Side-chain recognition between a nanobody and a vaccinia virus protein

The target is the truncated IL-1 receptor antagonist of Vaccinia virus.

Target sequence: MDIYNDKGLQTIKLFNNEFDCIRNDIRELFKHVTDSDSIQLPMEDNSDIIENIRKILYRRLKNVECVDIDSTITFMKYDPNDDNKRTCSNWVPLTNNYMEYCLVIYLETPICGGKIKLYHPTGNIKSDKDIMFAKTLDFKSTKVLTGRKTIAVLDISVSYNRSITTIHYNDDVNIDIHTDKNGKELYNNR

Starting nanobody: DVQLVESGGGVVQPGGSLRLSCVASGYTDSILYYGWYRQAPGKEREKVAHIFNDGNTDYADSAKGRFTISRDESKNTVYLQMNSLRPEDTAAYYCRAYDKEKQRAYWGQGTLVTVSS

The predicted pose of the binder on its target:
């Protein structure tokens, strides 16, 4: 699913298996985390992961001039009955074809609950798939009901080229949204 | 490559002001933007402000209305004017430059700001 704001800038991007090529590498970086709910790891020493994320973003986003990936990965662990108010803080409105994003890569997906819930003007969205969303959106993580949730979070900044013609499509509606495109109207409320 | 050197940190009382400076040297022709970041003890590093090569600026909610990022191109220096400082602004402040051609970020060493009475 691709959702855009009124200036034609991407605000939500869902991924399927595009990050599978690096998912195990990220798990290996954090395999020894046992006691902490959250750890940050600088990534300069692991540039292959960052380069692959950049390649995936260039392939999946439209009209990209450049992608700046923050060199720090935040690992977050949730046990049953844990909830999380936010994974990224809100950011000021974007201007001049520039957008700040939070990229969430699931390392462990819970059996039930633990979804990213986004409050978008065109409709609320829930996802347990890898997701990139604009930091201008209000969001929360829903309670983990069964299973375990671990995620990797990165800060992404994208500069877009101006286009003479911009075409906006919602090409995926198979998440907990009951909308046709643009994410408007009724959806699954949790 | 780009080197960044911050200065201007110190101890100030709540409601006070500080101006941070970041001097950039080396090859700066392809820098897309400069930014100020901060990290308080035990907290995640957070972005504070950006200034782009075209002069446009962007701010975190926590900084908006109190902090101003600016650039003097003739001195290759980026400033962060911090007004109405609060104890929660206490952090190490870092300058960052992003080179769009090399797709690489450069960091300064940081300068410490302490806001306490």
């Amino acid at each position: 699913m691709d959702i855009y704001n009124d200036k034609g800038l991407q605000t939500i991007k869902l991924f399927n298996n595009e990050f599978d090529c690096i998912r195990n590498d990220i798990r290996e970086l954090f395999k020894h985390v046992t006691d902490s709910d959250s750890i940050q790891l600088p990534m300069e020493d692991n540039s292959d992961i960052i380069e692959n994320i950049r390649k995936i973003l260039y392939r999946r986003l439209k009209n990209v001039e450049c992608v700046d990936i923050d060199s720090t990965i935040t690992f977050m662990k949730y046990d049953p009955n844990d909830d999380n108010k936010r994974t990224c803080s809100n950011w000021v409105p974007l201007t001049n074809n520039y957008m700040e994003y939070c990229l969430v890569i699931y390392l462990e997906t819970p059996i039930c609950g633990g979804k990213i819930k986004l409050y978008h003007p065109t409709g609320n969205i829930k996802s347990d798939k890898d997701i990139m969303f604009a930091k201008t959106l209000d969001f929360k993580s829903t309670k983990v009901l069964t299973g375990r949730k671990t995620i990797a979070v990165l800060d992404i900044s994208v500069s877009y080229n101006r286009s003479i013609t911009t075409i906006h499509y919602n090409d995926d509606v198979n998440i907990d949204i009951h909308t046709d495109k643009n994410g408007k109207e009724l959806y699954n409320n949790r | 490559d780009v080197q960044l050197v911050e200065s201007g940190g110190g101890v100030v009382q709540p409601g006070g002001s500080l101006r941070l400076s970041c001097v950039a040297s080396g090859y700066t022709d392809s820098i897309l933007y400069y930014g100020w970041y901060r990290q308080a003890p035990g907290k995640e590093r957070e972005k504070v402000a950006h200034i782009f090569n075209d002069g446009n600026t962007d701010y975190a909610d926590s900084a908006k209305g109190r902090f101003t990022i600016s650039r003097d191109e003739s001195k290759n220096t980026v400033y962060l004017q911090m007004n109405s400082l609060r104890p929660e602004d206490t952090a190490a402040y870092y300058c960052r430059a992003y080179d769009k051609e090399k797709q690489r970020a450069y960091w300064g060493q940081g300068t410490l700001v302490t806001v306490s009475s």

All structures and effects on binding described here are computed by a model, not measured.

Step 1. The edit L32K puts a charge in the binder's CDR1 (residues are numbered sequentially along each chain). The starting design, which serves as the reference, cannot be placed reliably on the target, so L32 has no assignable partners. The variant scores below it and is dropped. Its placement is also uncertain, leaving the result unexplained.

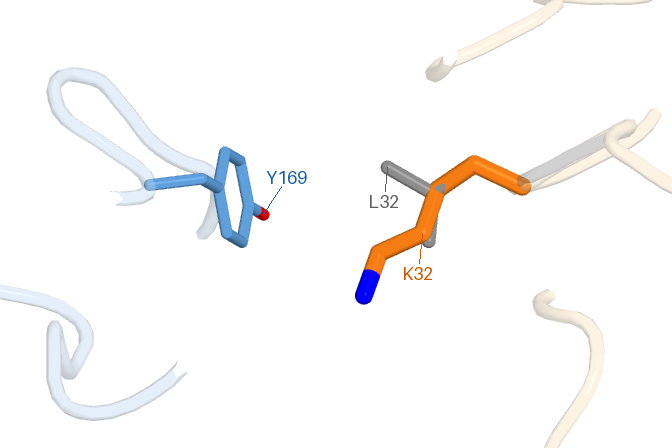
L32K with target Y169, showing the old side chain in gray, the new in orange and the target in blue. In every panel, a dashed line is a polar contact in that particular model; the text counts only contacts that most of the models share.

Step 2. Y59Q replaces a CDR2 tyrosine whose partners are likewise undefined. The edit is predicted to be advantageous and enters the reference. The nanobody now adopts a defined pose, although Q59 only grazes target W91 and V92, too little to explain the gain.

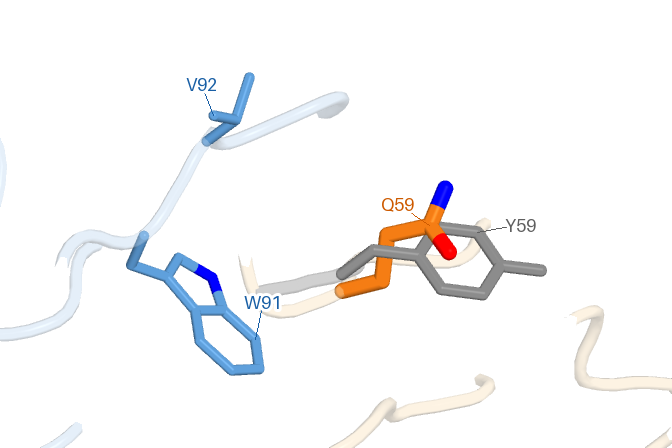
Y59Q with target W91 and V92.

Step 3. R96K and Y98R alter CDR3, where binder R96 forms a salt bridge with target D68, and binder Y98 rests against target C66 and D68 while hydrogen-bonding to the V67 backbone. The pair scores far below the reference and is discarded. No reliable pose remains. Losing the ring, the geometry of the salt bridge, or both may be responsible.

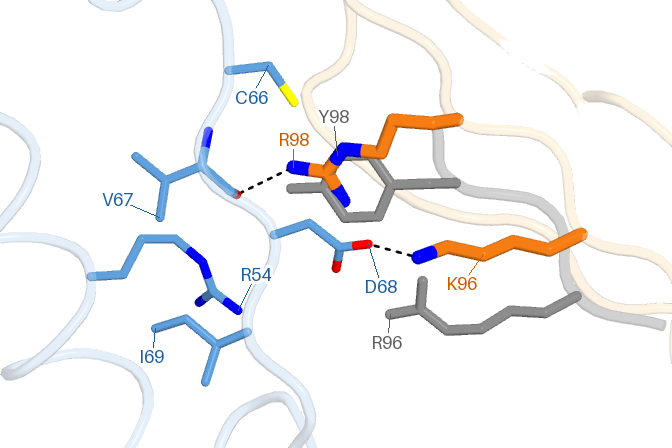
R96K and Y98R with target R54 and C66 to I69.

Step 4. Y98F removes the hydroxyl from that same binder tyrosine, which contacts target C66, V67 and D68. Scoring far above the reference, the variant replaces it. F98 lies against target D68 without the V67 hydrogen bond, while binder E44, N56 and K100 gain contacts with target R86, N96 and C66, respectively. A ring with no hydroxyl to accommodate may let the whole interface settle better.

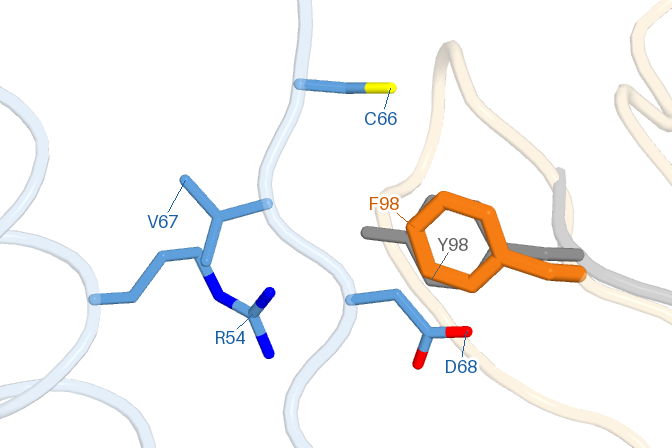
Y98F with target R54, C66, V67 and D68.

Step 5. Y33H shrinks a CDR1 ring that hydrogen-bonds to target D68 and lies against target D68 and Y98. The edit is predicted to be damaging and is not kept. H33 hydrogen-bonds to both residues but no longer packs against D68, and binder E44 and N56 lose their recent polar contacts. Tyrosine's fuller fit seems to matter more than an added hydrogen bond.

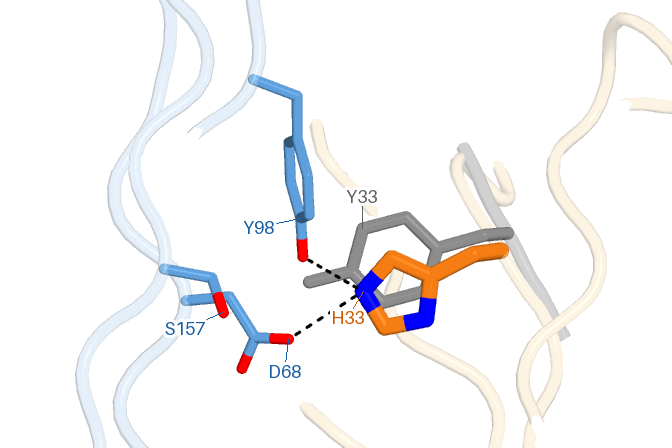
Y33H with target D68, Y98 and S157.

Step 6. Y33R replaces the same partner of target D68 and Y98, while A105I enlarges a CDR3 residue whose backbone hydrogen-bonds to target D45. Together they score far below the reference, which stands. The model can no longer position the binder with confidence. Arginine may substitute poorly for the ring, or isoleucine may crowd the loop.

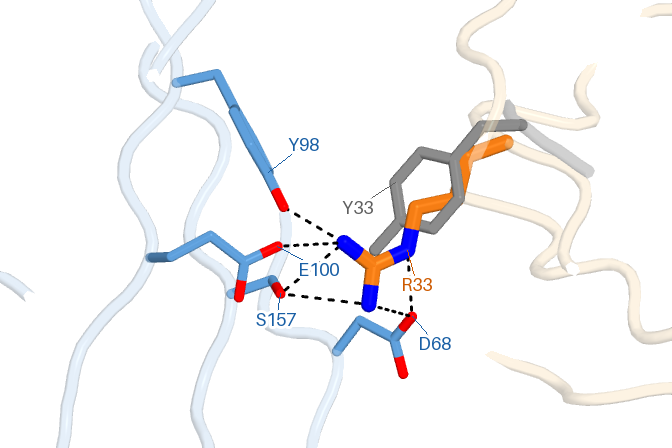
Y33R with target D68, Y98, E100 and S157.

Step 7. D54H changes a CDR2 residue that only brushes target N96. The edit is predicted to be tolerated, without gain, and is not adopted. H54 finds no lasting partner, and binder N56 loses its hydrogen bond to target N96, suggesting that this edge contributes little.

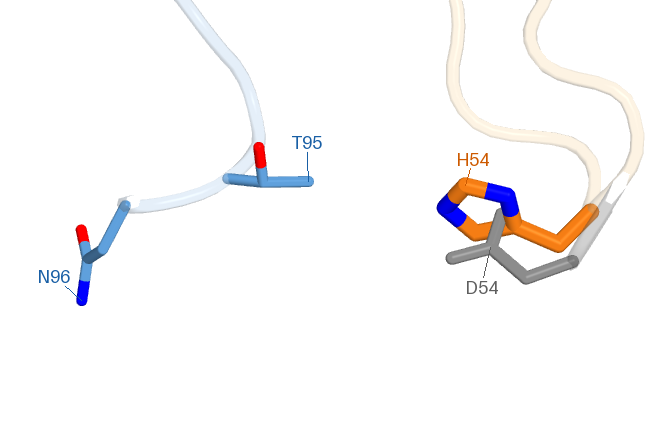
D54H with target T95 and N96.

Step 8. L32K returns alongside N56K. Binder L32 skims target C66 and S159, while N56, in CDR2, rests on target T95 and hydrogen-bonds to N96. The pair scores above the reference, and both edits are carried forward. K32 forms a salt bridge with target E65, K56 scarcely reaches target T95, and binder F52 now settles against that threonine. The salt bridge is a plausible cause, though the edits are not separated here. If so, it needs an established pose, which step 1 lacks.

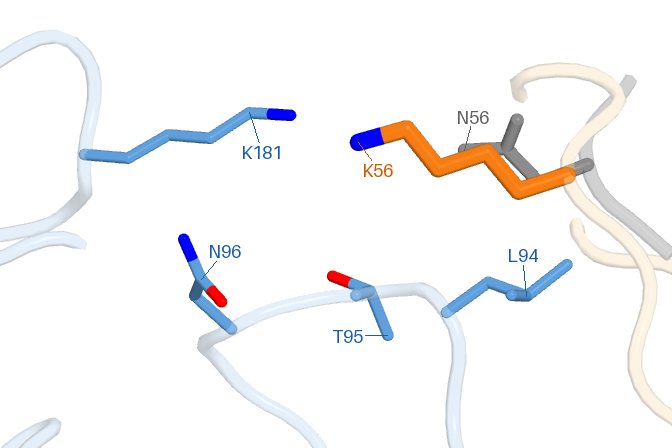
N56K with target L94, T95, N96 and K181.

Step 9. D58L replaces a CDR2 aspartate that lies against target W91 and P93 and hydrogen-bonds to the L94 backbone. The variant scores about level with the reference, so aspartate stays. Leucine keeps the packing and adds target Y98, but the hydrogen bond goes, as does binder F52's contact with target T95. Gains and losses probably cancel.

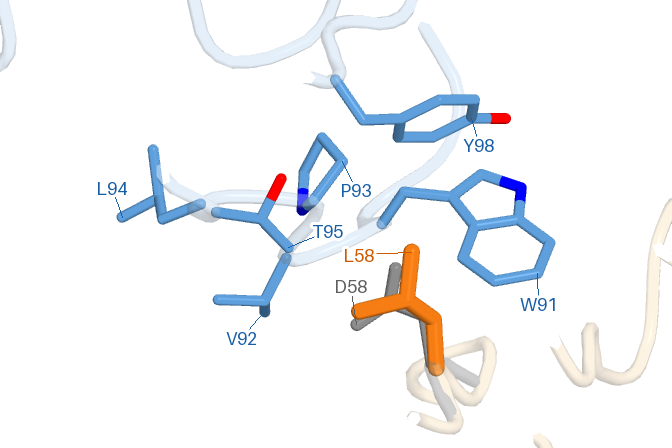
D58L with target W91 to T95 and Y98.

Step 10. Q103S shortens a CDR3 glutamine that leans on the target's helical R54 and Y58, hydrogen-bonding to Y58 and the V67 backbone. Predicted to be severely damaging, the edit is rejected. The pose shifts, S103 merely grazes target V173, and binder E44, F52 and D58 lose packing contacts. Serine is presumably too short to span helix and strand.

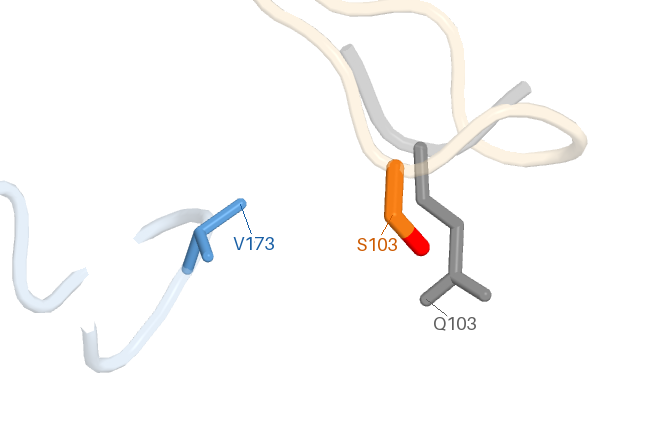
Q103S with target V173.

Step 11. Q59Y restores the original tyrosine where glutamine lightly touches target W91. The two designs score about the same, and the reference keeps Q59. Tyrosine makes the same glancing contact, so the advantage in step 2 appears to depend on the surrounding sequence.

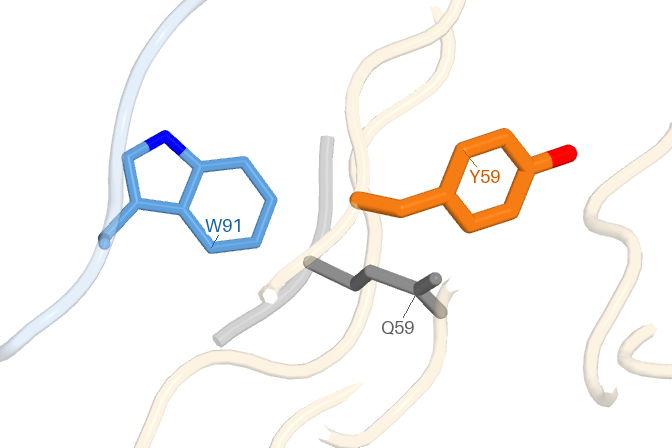
Q59Y with target W91.

Step 12. Y33H is combined with K100I. Binder Y33 contacts target D68 and Y98, while K100, in CDR3, forms a salt bridge with target E65 and lies along C66. This variant scores far below the reference and is set aside. H33 retains only the D68 hydrogen bond, and I100 touches E65 and C66 without pairing charges. Binder R104 gains target D45, but binder F52 and Q103 lose target T95 and V67, respectively. Both edits probably contribute, since each removes an interaction.

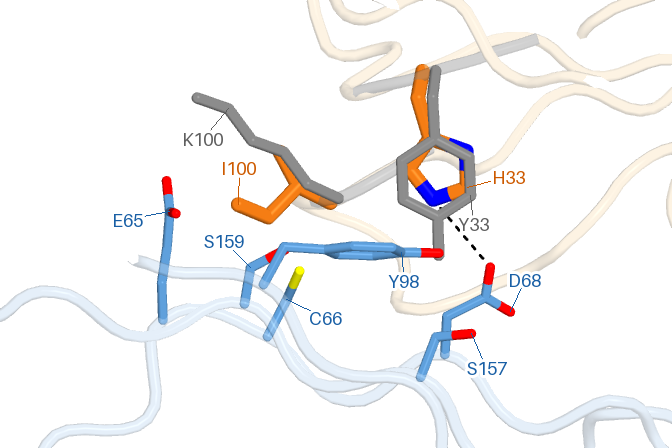
Y33H and K100I with target E65, C66, D68 and Y98.

Step 13. F98K substitutes lysine for the binder ring covering target C66 and D68. The edit is predicted to be highly damaging, and F98 stays. The variant has no dependable pose. Despite the nearby acid, the site apparently needs a broad nonpolar face more than a positive charge.

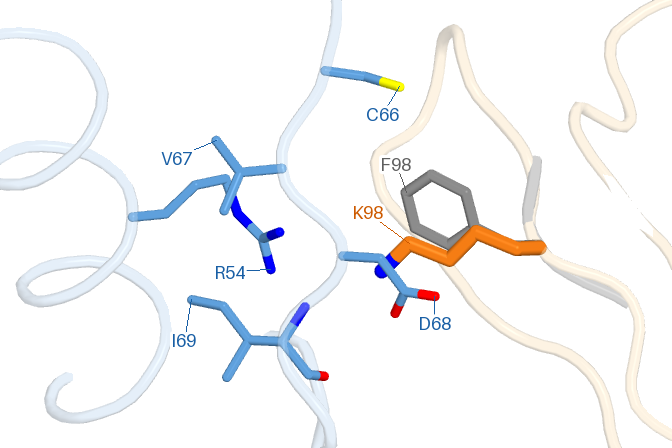
F98K with target R54 and C66 to I69.

Step 14. F98V trades that ring on target C66 and D68 for a small branched group, and K100W replaces the lysine paired with target E65. The combination scores far below the reference and is dropped. Placement again becomes uncertain. Valine may cover too little surface and tryptophan cannot form the salt bridge, but their shares are unknown.

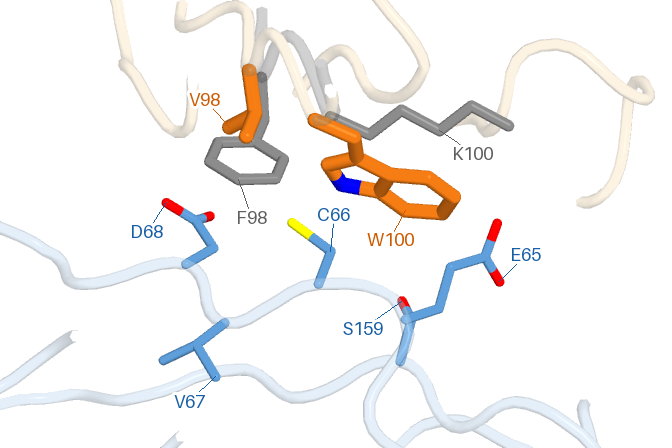
F98V and K100W with target E65 to D68 and S159.

Step 15. K100V alone replaces the binder lysine that engages target E65 and C66. It scores below the reference and is not retained. Valine preserves the C66 contact but not the salt bridge, and binder F52 and Q103 again lose target T95 and V67. Lysine's charge and reach probably help hold the wider interface in register.

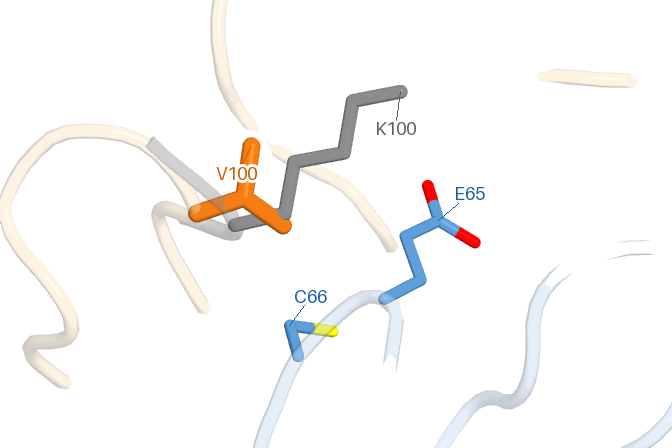
K100V with target E65 and C66.

The best design carries L32K, N56K, Y59Q and Y98F. It scores far above the start, and its interface is confidently predicted.

Final sequence: DVQLVESGGGVVQPGGSLRLSCVASGYTDSIKYYGWYRQAPGKEREKVAHIFNDGKTDQADSAKGRFTISRDESKNTVYLQMNSLRPEDTAAYYCRAFDKEKQRAYWGQGTLVTVSS

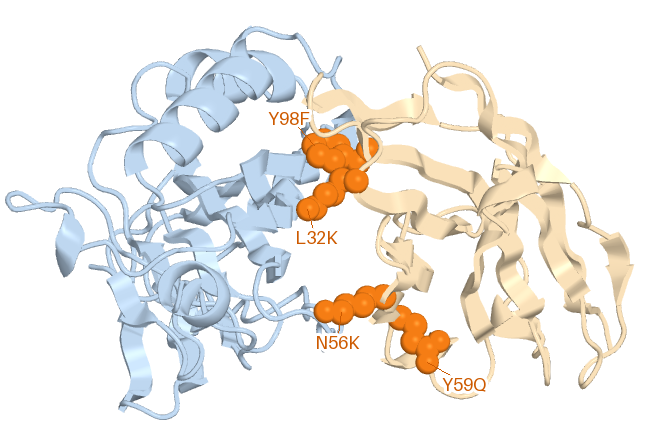
The final complex, with the target in pale blue, the binder in pale orange and the side chains that differ from the start as orange spheres.

The predictions favor a binder that meets the target's acidic stretch from E65 to D70 with both positive charges and aromatic rings. Binder K32 and K100 pair with target E65, binder R96 with target D68, and framework R45 with target D70. Among these charges, the preferred rings are phenylalanine at binder position 98 and tyrosine at 33. Position 103 favors glutamine, long and polar enough to link the target's helix and strand.

Binder H50, F52 and D58 cover the patch around target W91, P93, T95 and Y98, and framework K47 pairs with target E100. Of these, only position 58 is varied, and it accepts leucine as well as aspartate. Peripheral positions 54 and 59 also show some latitude once the pose is established. The predictions argue against replacing the ring at 98 with a charge, shrinking the ring at 33, shortening 103 or removing the charge at 100.